The target is a DUF4404 family protein.

Target sequence: MLQPAEIQQRFSQIQQTVNQAEEVTRNDQGAPSDIRDCIQKIAHEMPEAQRVMQSNDQSNIIECIDRLEEMGDEVKRMCRTSQPSPQVASVVTRVHDVLSELKHQLH

Starting nanobody, numbered sequentially along the chain: QVQLVESGGGLVQAGGSLRLSCAASGSVSSTSSMGWYRQAPGKQRELVAAISSSGGTLYADSVKGRFTISRDNAKNTVYLQMNSLKPGDTAVYYCNLWQWSGGRFGDYWGQGTQVTVSS

This is the structural model for those sequences.
């Protein structure tokens, strides 16, 4: 299991990646609504997720990242069906990848 | 399955107020989040406000200070108090619920309620 400081650093990277994705999807007039909405929902979950990541409750931390990674899977699936711009596809893939990376490190 | 029923839309003059309600029924999870989106003719759907099961809120910049989202967890009902309404707030407002149930992400939408703000 990662040490608490490592979890915090990796989650901070996730927060920055989600913020970037939110910016890109908001500014891209052609971004599919479902993708933009799903990214905003992930961003909405970040404050509570941050509190959970700062806890000493390992099972809750794992459950939290599993839920976030499922949202990452969903938004990446949307890219396959809606075929957004390369810029949107790139940030969605990045969000999925950083969530998947932390999930694997915690399992 | 989750079903969402909106109410409270209508016609109102600029500067007026409306309160939207959305009741969720069915298999609503304790981890659910609820929110309001809106879509004006010819525009993309946009988030207006969201609230988590723990009470954390998010607002679009265009509505901050004017709109307030709240939630009654016992009734699985979300409310949007809309004050100081402007013609630019005219849209169909959709209730949305997203949750994890049985390890699956679920994303449910209501039918929408029309809000029209006349000048």
């Amino acid at each position: 299991m990662l040490q608490p400081a490592e979890i915090q650093q990796r989650f901070s990277q996730i927060q920055q990646t989600v913020n970037q994705a939110e910016e890109v999807t908001r500014n891209d007039q052609g971004a599919p609504s479902d993708i933009r909405d799903c990214i905003q929902k992930i961003a909405h979950e970040m404050p509570e997720a941050q509190r959970v990541m700062q806890s000493n409750d390992q099972s809750n931390i794992i459950e939290c990242i599993d839920r976030l990674e499922e949202m990452g899977d969903e938004v990446k699936r949307m890219c396959r069906t809606s075929q957004p711009s390369p810029q949107v596809a790139s940030v969605v893939t990045r969000v999925h990848d950083v969530l998947s990376e932390l999930k694997h490190q915690l399992h | 399955q989750v079903q969402l029923v909106e109410s409270g839309g209508g016609l109102v003059q600029a500067g007026g107020s409306l309160r939207l309600s959305c009741a969720a029924s069915g298999s609503v999870s304790s981890t659910s989040s609820m929110g309001w989106y809106r879509q004006a003719p010819g525009k993309q759907r946009e988030l207006v406000a969201a609230i988590s099961s723990s009470g954390g809120t998010l607002y679009a910049d265009s509505v901050k200070g004017r709109f307030t989202i709240s939630r009654d967890n016992a009734k699985n009902t979300v409310y949007l108090q809309m004050n100081s309404l402007k013609p630019g707030d005219t849209a169909v407002y959709y209730c949305n619920l997203w949750q994890w149930s049985g390890g699956r992400f679920g994303d449910y939408w209501g039918q929408g309620t029309q809000v029209t703000v006349s000048s």

All structures and outcomes here are computed predictions, so experiments might show something different.

## Variant 1: T31Y/W100Y

Is T31Y/W100Y expected to bind less or more avidly than the starting design, our first reference?

Prediction: Less avidly.

In the binder, Trp100 of CDR3 rests against target Glu45, Arg67 and Met71 and hydrogen-bonds to the Arg67 backbone, while Thr31 of CDR1 only grazes Arg67. The variant cannot be placed reliably, and neither tyrosine can be blamed alone.

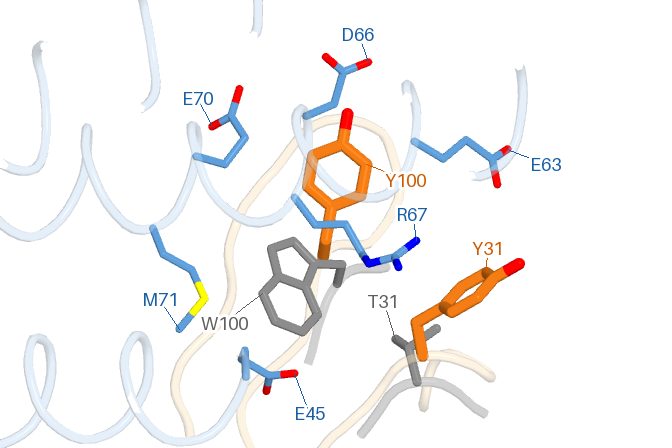
T31Y/W100Y near target Glu45, Arg67 and Met71, with old side chains gray, new ones orange and target residues blue. Only one of the repeated predictions is pictured each time, with dashes for its possible hydrogen bonds; some don't hold up in repeat predictions, and the text doesn't count them.

## Variant 2: L58S

Is the L58S variant predicted to bind more strongly?

Prediction: Yes, it appears to.

Binder Leu58, in CDR2, lies against target His44. Serine hydrogen-bonds to that histidine instead, suggesting that a small polar partner suits it better. L58S enters the reference.

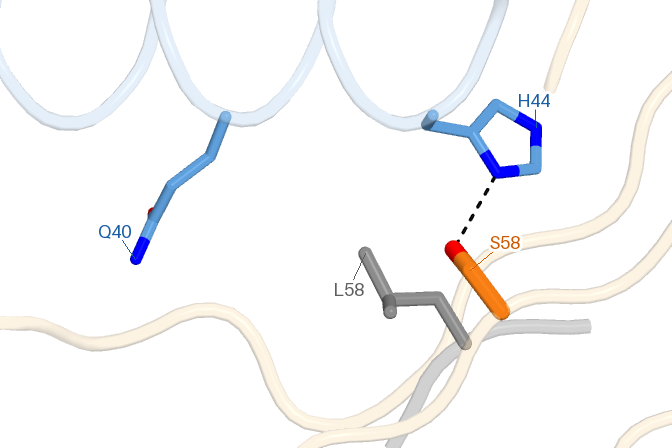
L58S beside target Gln40 and His44.

## Variant 3: G56S

Is it true that G56S would leave modelled binding unaffected?

Prediction: Yes, essentially unaffected.

Binder Gly56, in CDR2, hardly reaches target His44. Serine adds a hydrogen bond to target Arg51, which may only repay the cost of displacing water. The reference keeps glycine.

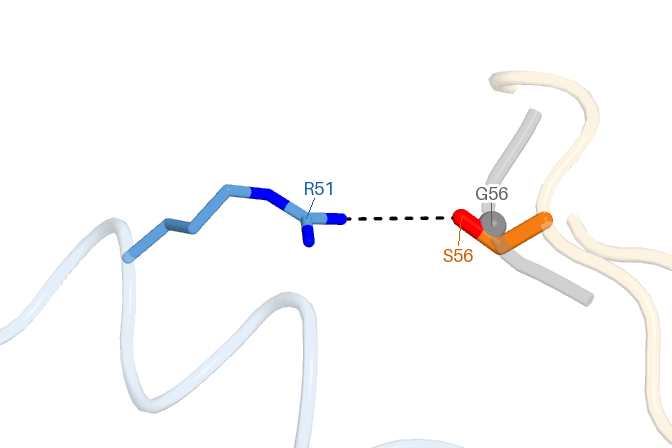
G56S beside target Arg51.

## Variant 4: I51Y/G56R

Would I51Y/G56R be a step backward for this binder?

Prediction: Yes, computed binding worsens.

Binder position 51 skims target His44 with either side chain. The new Arg56 leans on target Pro47 but brings its positive charge near target Arg51, so repulsion may contribute. Binder Ser52 gains packing against His44, while binder Ser54 loses its hydrogen bond to target Glu48.

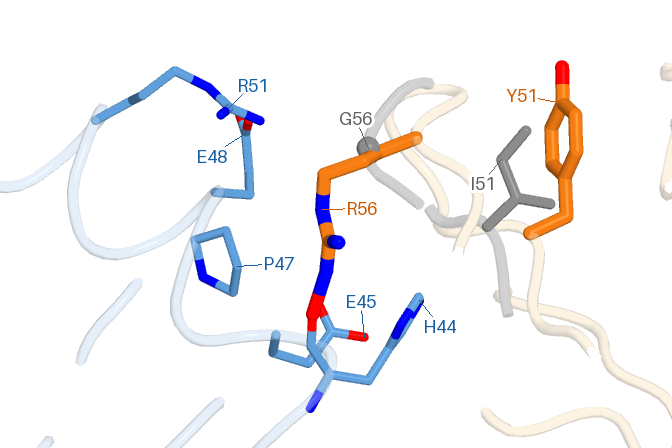
I51Y/G56R near target His44, Pro47, Glu48 and Arg51.

## Variant 5: D107L

Following D107L, how does the binder compare with the reference?

Prediction: It is expected to bind far worse.

Binder Asp107, in CDR3, forms a salt bridge with target Lys41. Leucine has no charge to offer, and no dependable binding arrangement emerges, which suggests that the ion pair is an anchor.

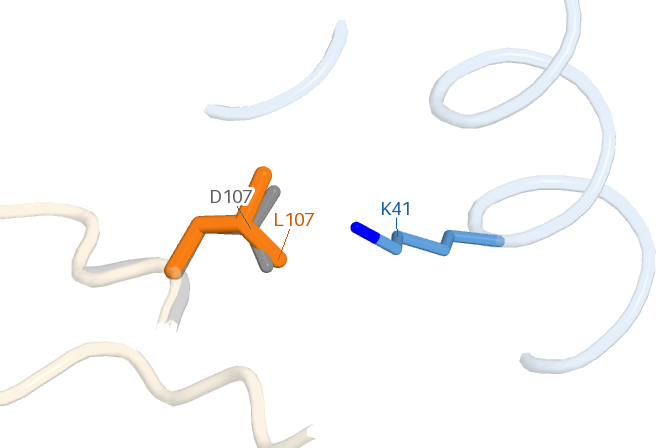
D107L laid onto the reference pose, beside target Lys41.

## Variant 6: W98K

Would you expect W98K to bind less or more avidly than the reference?

Prediction: Far less avidly.

Binder Trp98, in CDR3, packs against target Lys41 and His44 and hydrogen-bonds to Glu45. The variant's placement is uncertain, but losing the broad ring and adding a positive charge near Lys41 could both hurt.

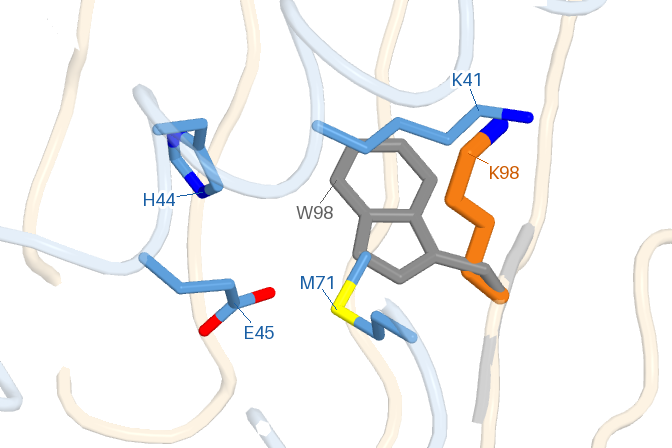
W98K laid onto the reference pose, among target Lys41, His44, Glu45 and Met71.

## Variant 7: D107P

Is the D107P variant predicted to bind more strongly?

Prediction: No, it appears to bind far more weakly.

Like leucine, proline cannot keep the salt bridge to target Lys41 and yields no trustworthy complex. It also constrains the backbone, but the missing negative charge is the simplest explanation for both results.

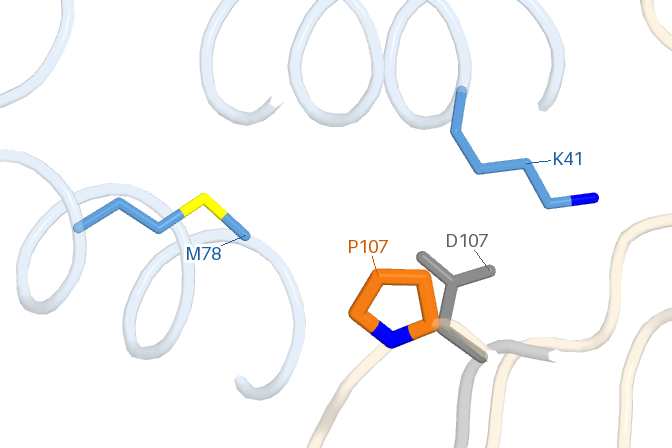
D107P near target Lys41 and Met78.

## Variant 8: T31S/W100R

Is it true that T31S/W100R would leave modelled binding unaffected?

Prediction: No, binding is expected to rise.

Binder Arg100 gives up tryptophan's contacts with target Glu45 and Met71, lies along Arg67 and Glu70, and forms a salt bridge with Glu70. Binder Ser31 makes a backbone hydrogen bond with Arg67, which threonine only brushed, and binder Ser33 gains a hydrogen bond there too.

Charge pairing plausibly helps, though the two mutations' effects cannot be separated. Both join L58S in the reference.

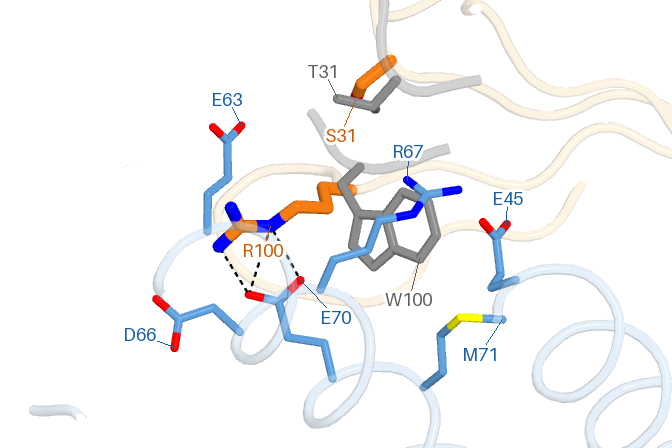
T31S/W100R among target Glu45, Arg67, Glu70 and Met71.

## Variant 9: S31L/R100Y

Would S31L/R100Y be a step backward?

Prediction: Yes, computed binding worsens sharply.

Tyrosine cannot reproduce binder Arg100's salt bridge to target Glu70, and leucine adds bulk where binder Ser31 meets target Arg67. Either could matter, since the variant has no reliable structure to inspect.

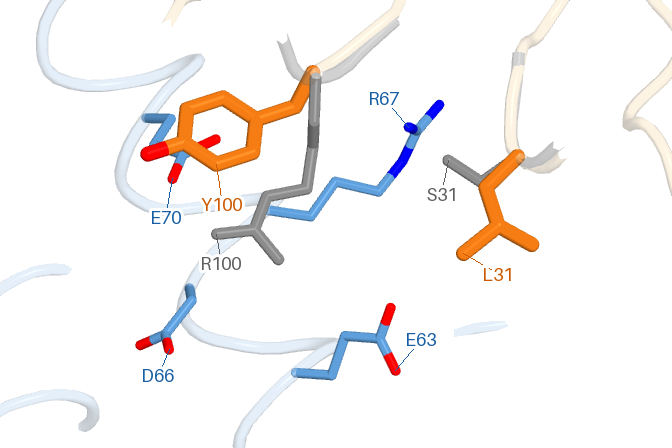
S31L/R100Y laid onto the reference pose, near target Arg67 and Glu70.

## Variant 10: A50V

Following A50V, how does the binder compare with the reference?

Prediction: It is expected to bind worse.

Alanine and valine at this CDR2 position both touch target His44, but with valine, binder Trp98 loses its own contact with that histidine. The branched side chain may crowd the site, although the contacts do not settle the cause.

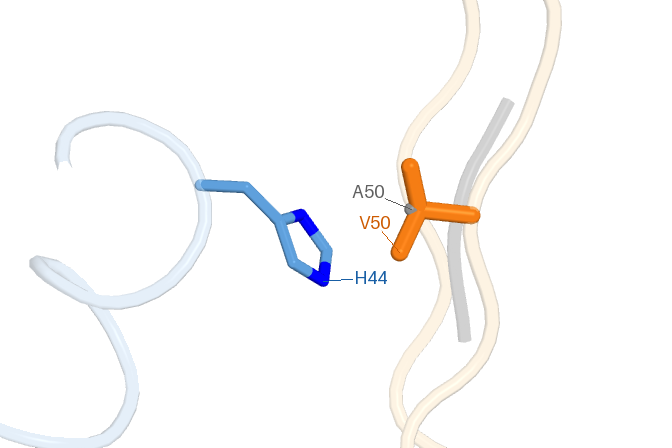
A50V beside target His44.

## Variant 11: N96H/R104K

Can you tell whether N96H/R104K is predicted to bind less or more avidly than the reference?

Prediction: Much less avidly.

In CDR3, binder Asn96 hydrogen-bonds to target Lys41, and binder Arg104 sits near the similarly charged target Arg77. Lysine retains that charge, while the larger histidine might disturb the hydrogen bond. Without a credible pose or separate mutations, the cause stays open.

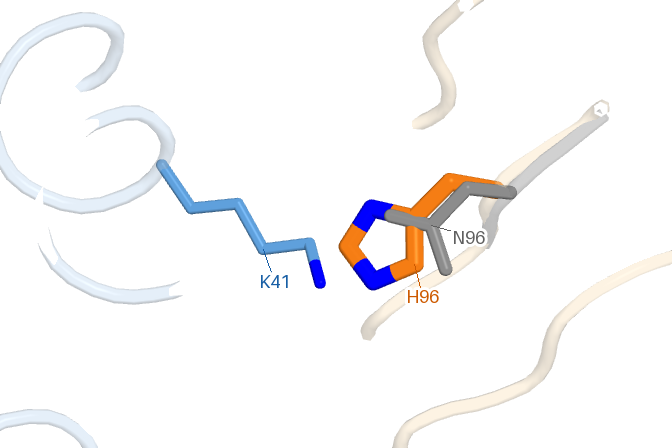
N96H laid onto the reference pose, beside target Lys41.

## Variant 12: G103N/F105Y

Is G103N/F105Y predicted to bind more strongly?

Prediction: No, it appears to bind much more weakly.

Binder Phe105 nestles against target Cys38, Met71 and Glu74, while binder Gly103 scarcely meets target Glu70. The variant's contacts cannot be assigned. A hydroxyl may fit poorly in this partly nonpolar patch, or CDR3 may need glycine's flexibility.

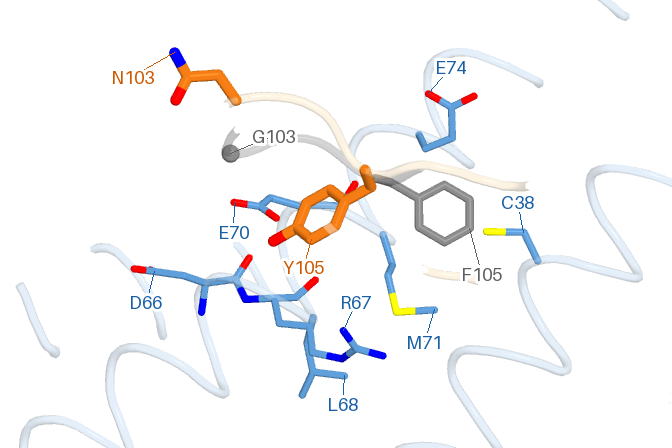
G103N/F105Y laid onto the reference pose, near target Cys38, Glu70, Met71 and Glu74.

## Variant 13: S54L/R100Y

Is it true that S54L/R100Y would leave modelled binding unaffected?

Prediction: No, binding is expected to drop steeply.

Binder Tyr100 still lies along target Arg67 and Glu70 but lacks the salt bridge, and binder Ser31 and Ser33 lose their hydrogen bonds to Arg67. Binder Leu54 trades serine's hydrogen bond with target Glu48 for packing. Tyrosine at 100 again accompanies a loss, making it a suspect, though it is not isolated.

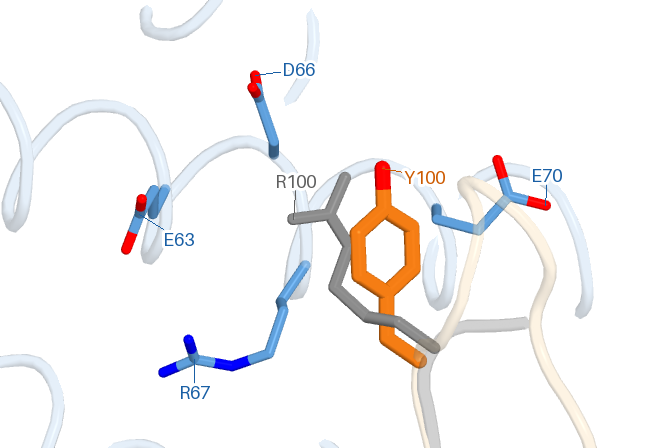
R100Y near target Arg67 and Glu70.

## Variant 14: S33N/S54L/R100K

Would S33N/S54L/R100K be a step backward?

Prediction: Yes, computed binding worsens greatly.

The binder shifts on the target. Its Asn33 loses serine's hydrogen bonds to target Glu45 and Arg67, its Leu54 finds no lasting partner, and its Lys100 touches target Glu70 without a salt bridge. In this combination, keeping a positive charge does not preserve the ion pair.

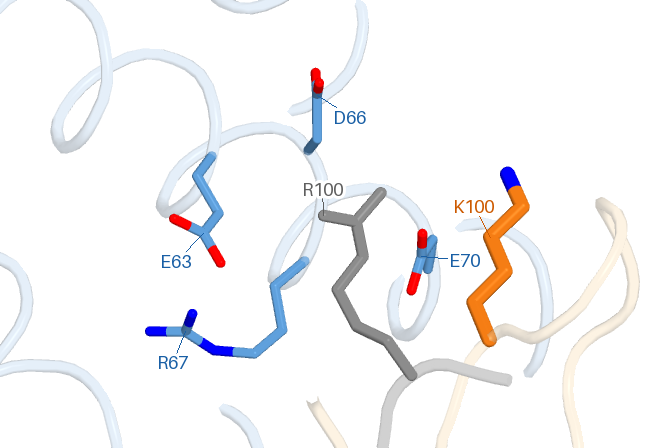
R100K near target Arg67 and Glu70.

## Variant 15: S33R/R100K

Following S33R/R100K, how does the binder compare with the reference?

Prediction: It is expected to bind far worse.

No convincing complex emerges. Arginine at binder position 33 would put bulk and positive charge near target Arg67, where serine made a hydrogen bond. Lysine may also be a poor substitute for binder Arg100 against target Glu70.

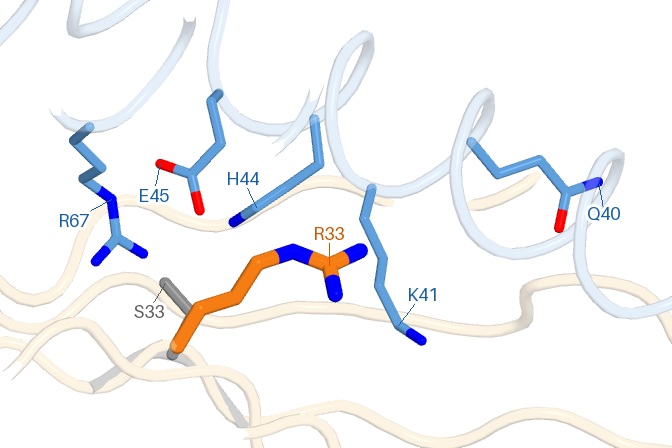
S33R laid onto the reference pose, near target Lys41, Glu45 and Arg67.

## Variant 16: S31Q/G56I

Would you expect S31Q/G56I to bind less or more avidly than the reference?

Prediction: About equally avidly.

Binder Ile56 gains packing against target Pro47 and Glu48 that glycine lacked. However, binder Gln31 only grazes target Glu63 and Arg67, and the hydrogen bonds from binder positions 31 and 33 to Arg67 disappear. Gains and losses may cancel, and the reference stands.

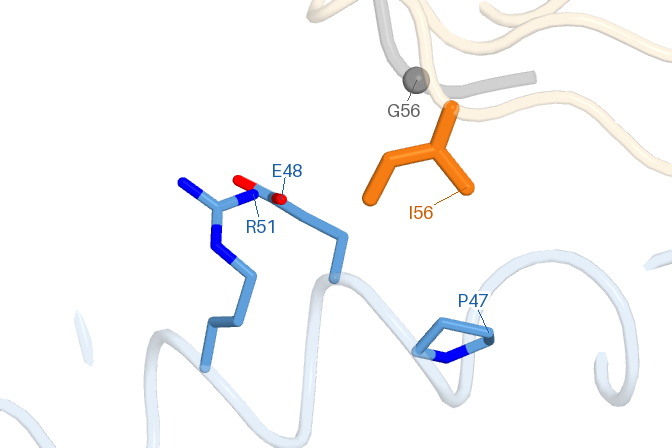
G56I beside target Pro47, Glu48 and Arg51.

## Variant 17: S52I/S54L/G56S

Is S52I/S54L/G56S predicted to bind more strongly?

Prediction: Yes, it appears to.

CDR2 now gathers around target Glu48. Binder Ile52 packs against target Glu45 and Glu48, whereas serine merely brushed His44. Binder Leu54 and Ser56 each add packing and a backbone hydrogen bond with Glu48, and the Ser56 side chain bonds to target Glu48 and Arg51. Binder Ala50 and Trp98 lose their packing against His44.

G56S alone was neutral earlier and S54L appeared in losing combinations, so the gain may come from Ile52 or from cooperation. All three are kept.

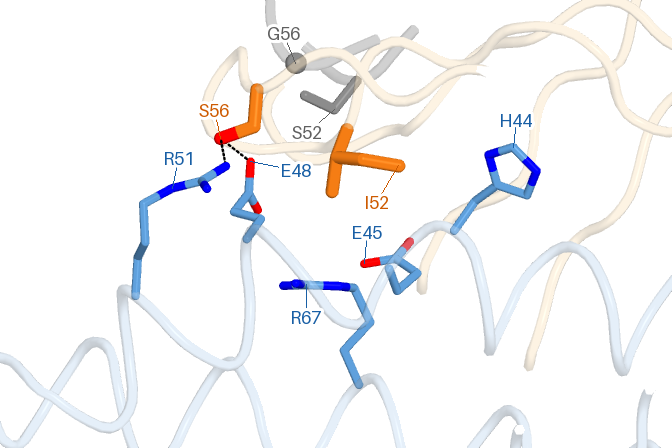
S52I and G56S near target Glu45, Glu48 and Arg51.

## The final design and what the target favors

The best design carries T31S/S52I/S54L/G56S/L58S/W100R and is predicted to bind far better than the start, with a confidently modelled interface.

Final sequence: QVQLVESGGGLVQAGGSLRLSCAASGSVSSSSSMGWYRQAPGKQRELVAAIISLGSTSYADSVKGRFTISRDNAKNTVYLQMNSLKPGDTAVYYCNLWQRSGGRFGDYWGQGTQVTVSS

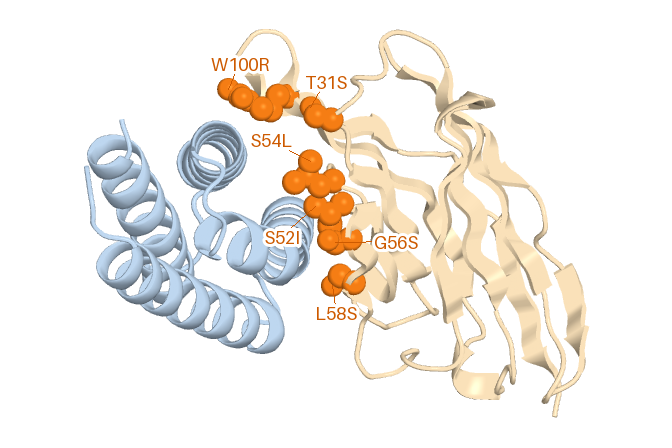
The final complex, with the target pale blue, the binder pale orange and side chains that differ from the start as orange spheres.

The predictions favor a binder that surrounds target Lys41 with an acidic Asp107, a polar Asn96 and an aromatic Trp98, with Phe105 covering target Cys38 and Met71. They favor arginine at binder position 100, which finally pairs with target Glu63 and Glu70, and serine at 33, facing target Glu45, though the evidence for positions 33, 96, 100 and 105 comes from combined mutations.

In CDR2, they favor a small Ala50 and a polar Ser58 near target His44, with Ile52, Leu54 and Ser56 together around target Glu48. The binder's framework residues Tyr37, Arg45 and Leu47, never varied, engage the target stretch from Asp37 to His44.

The predictions discourage removing the charge at binder position 107, exchanging Trp98 for lysine or enlarging Ala50 to valine. Less certainly, they also disfavor tyrosine or lysine at 100, larger residues at 33, and a positive charge at 56 beside target Arg51.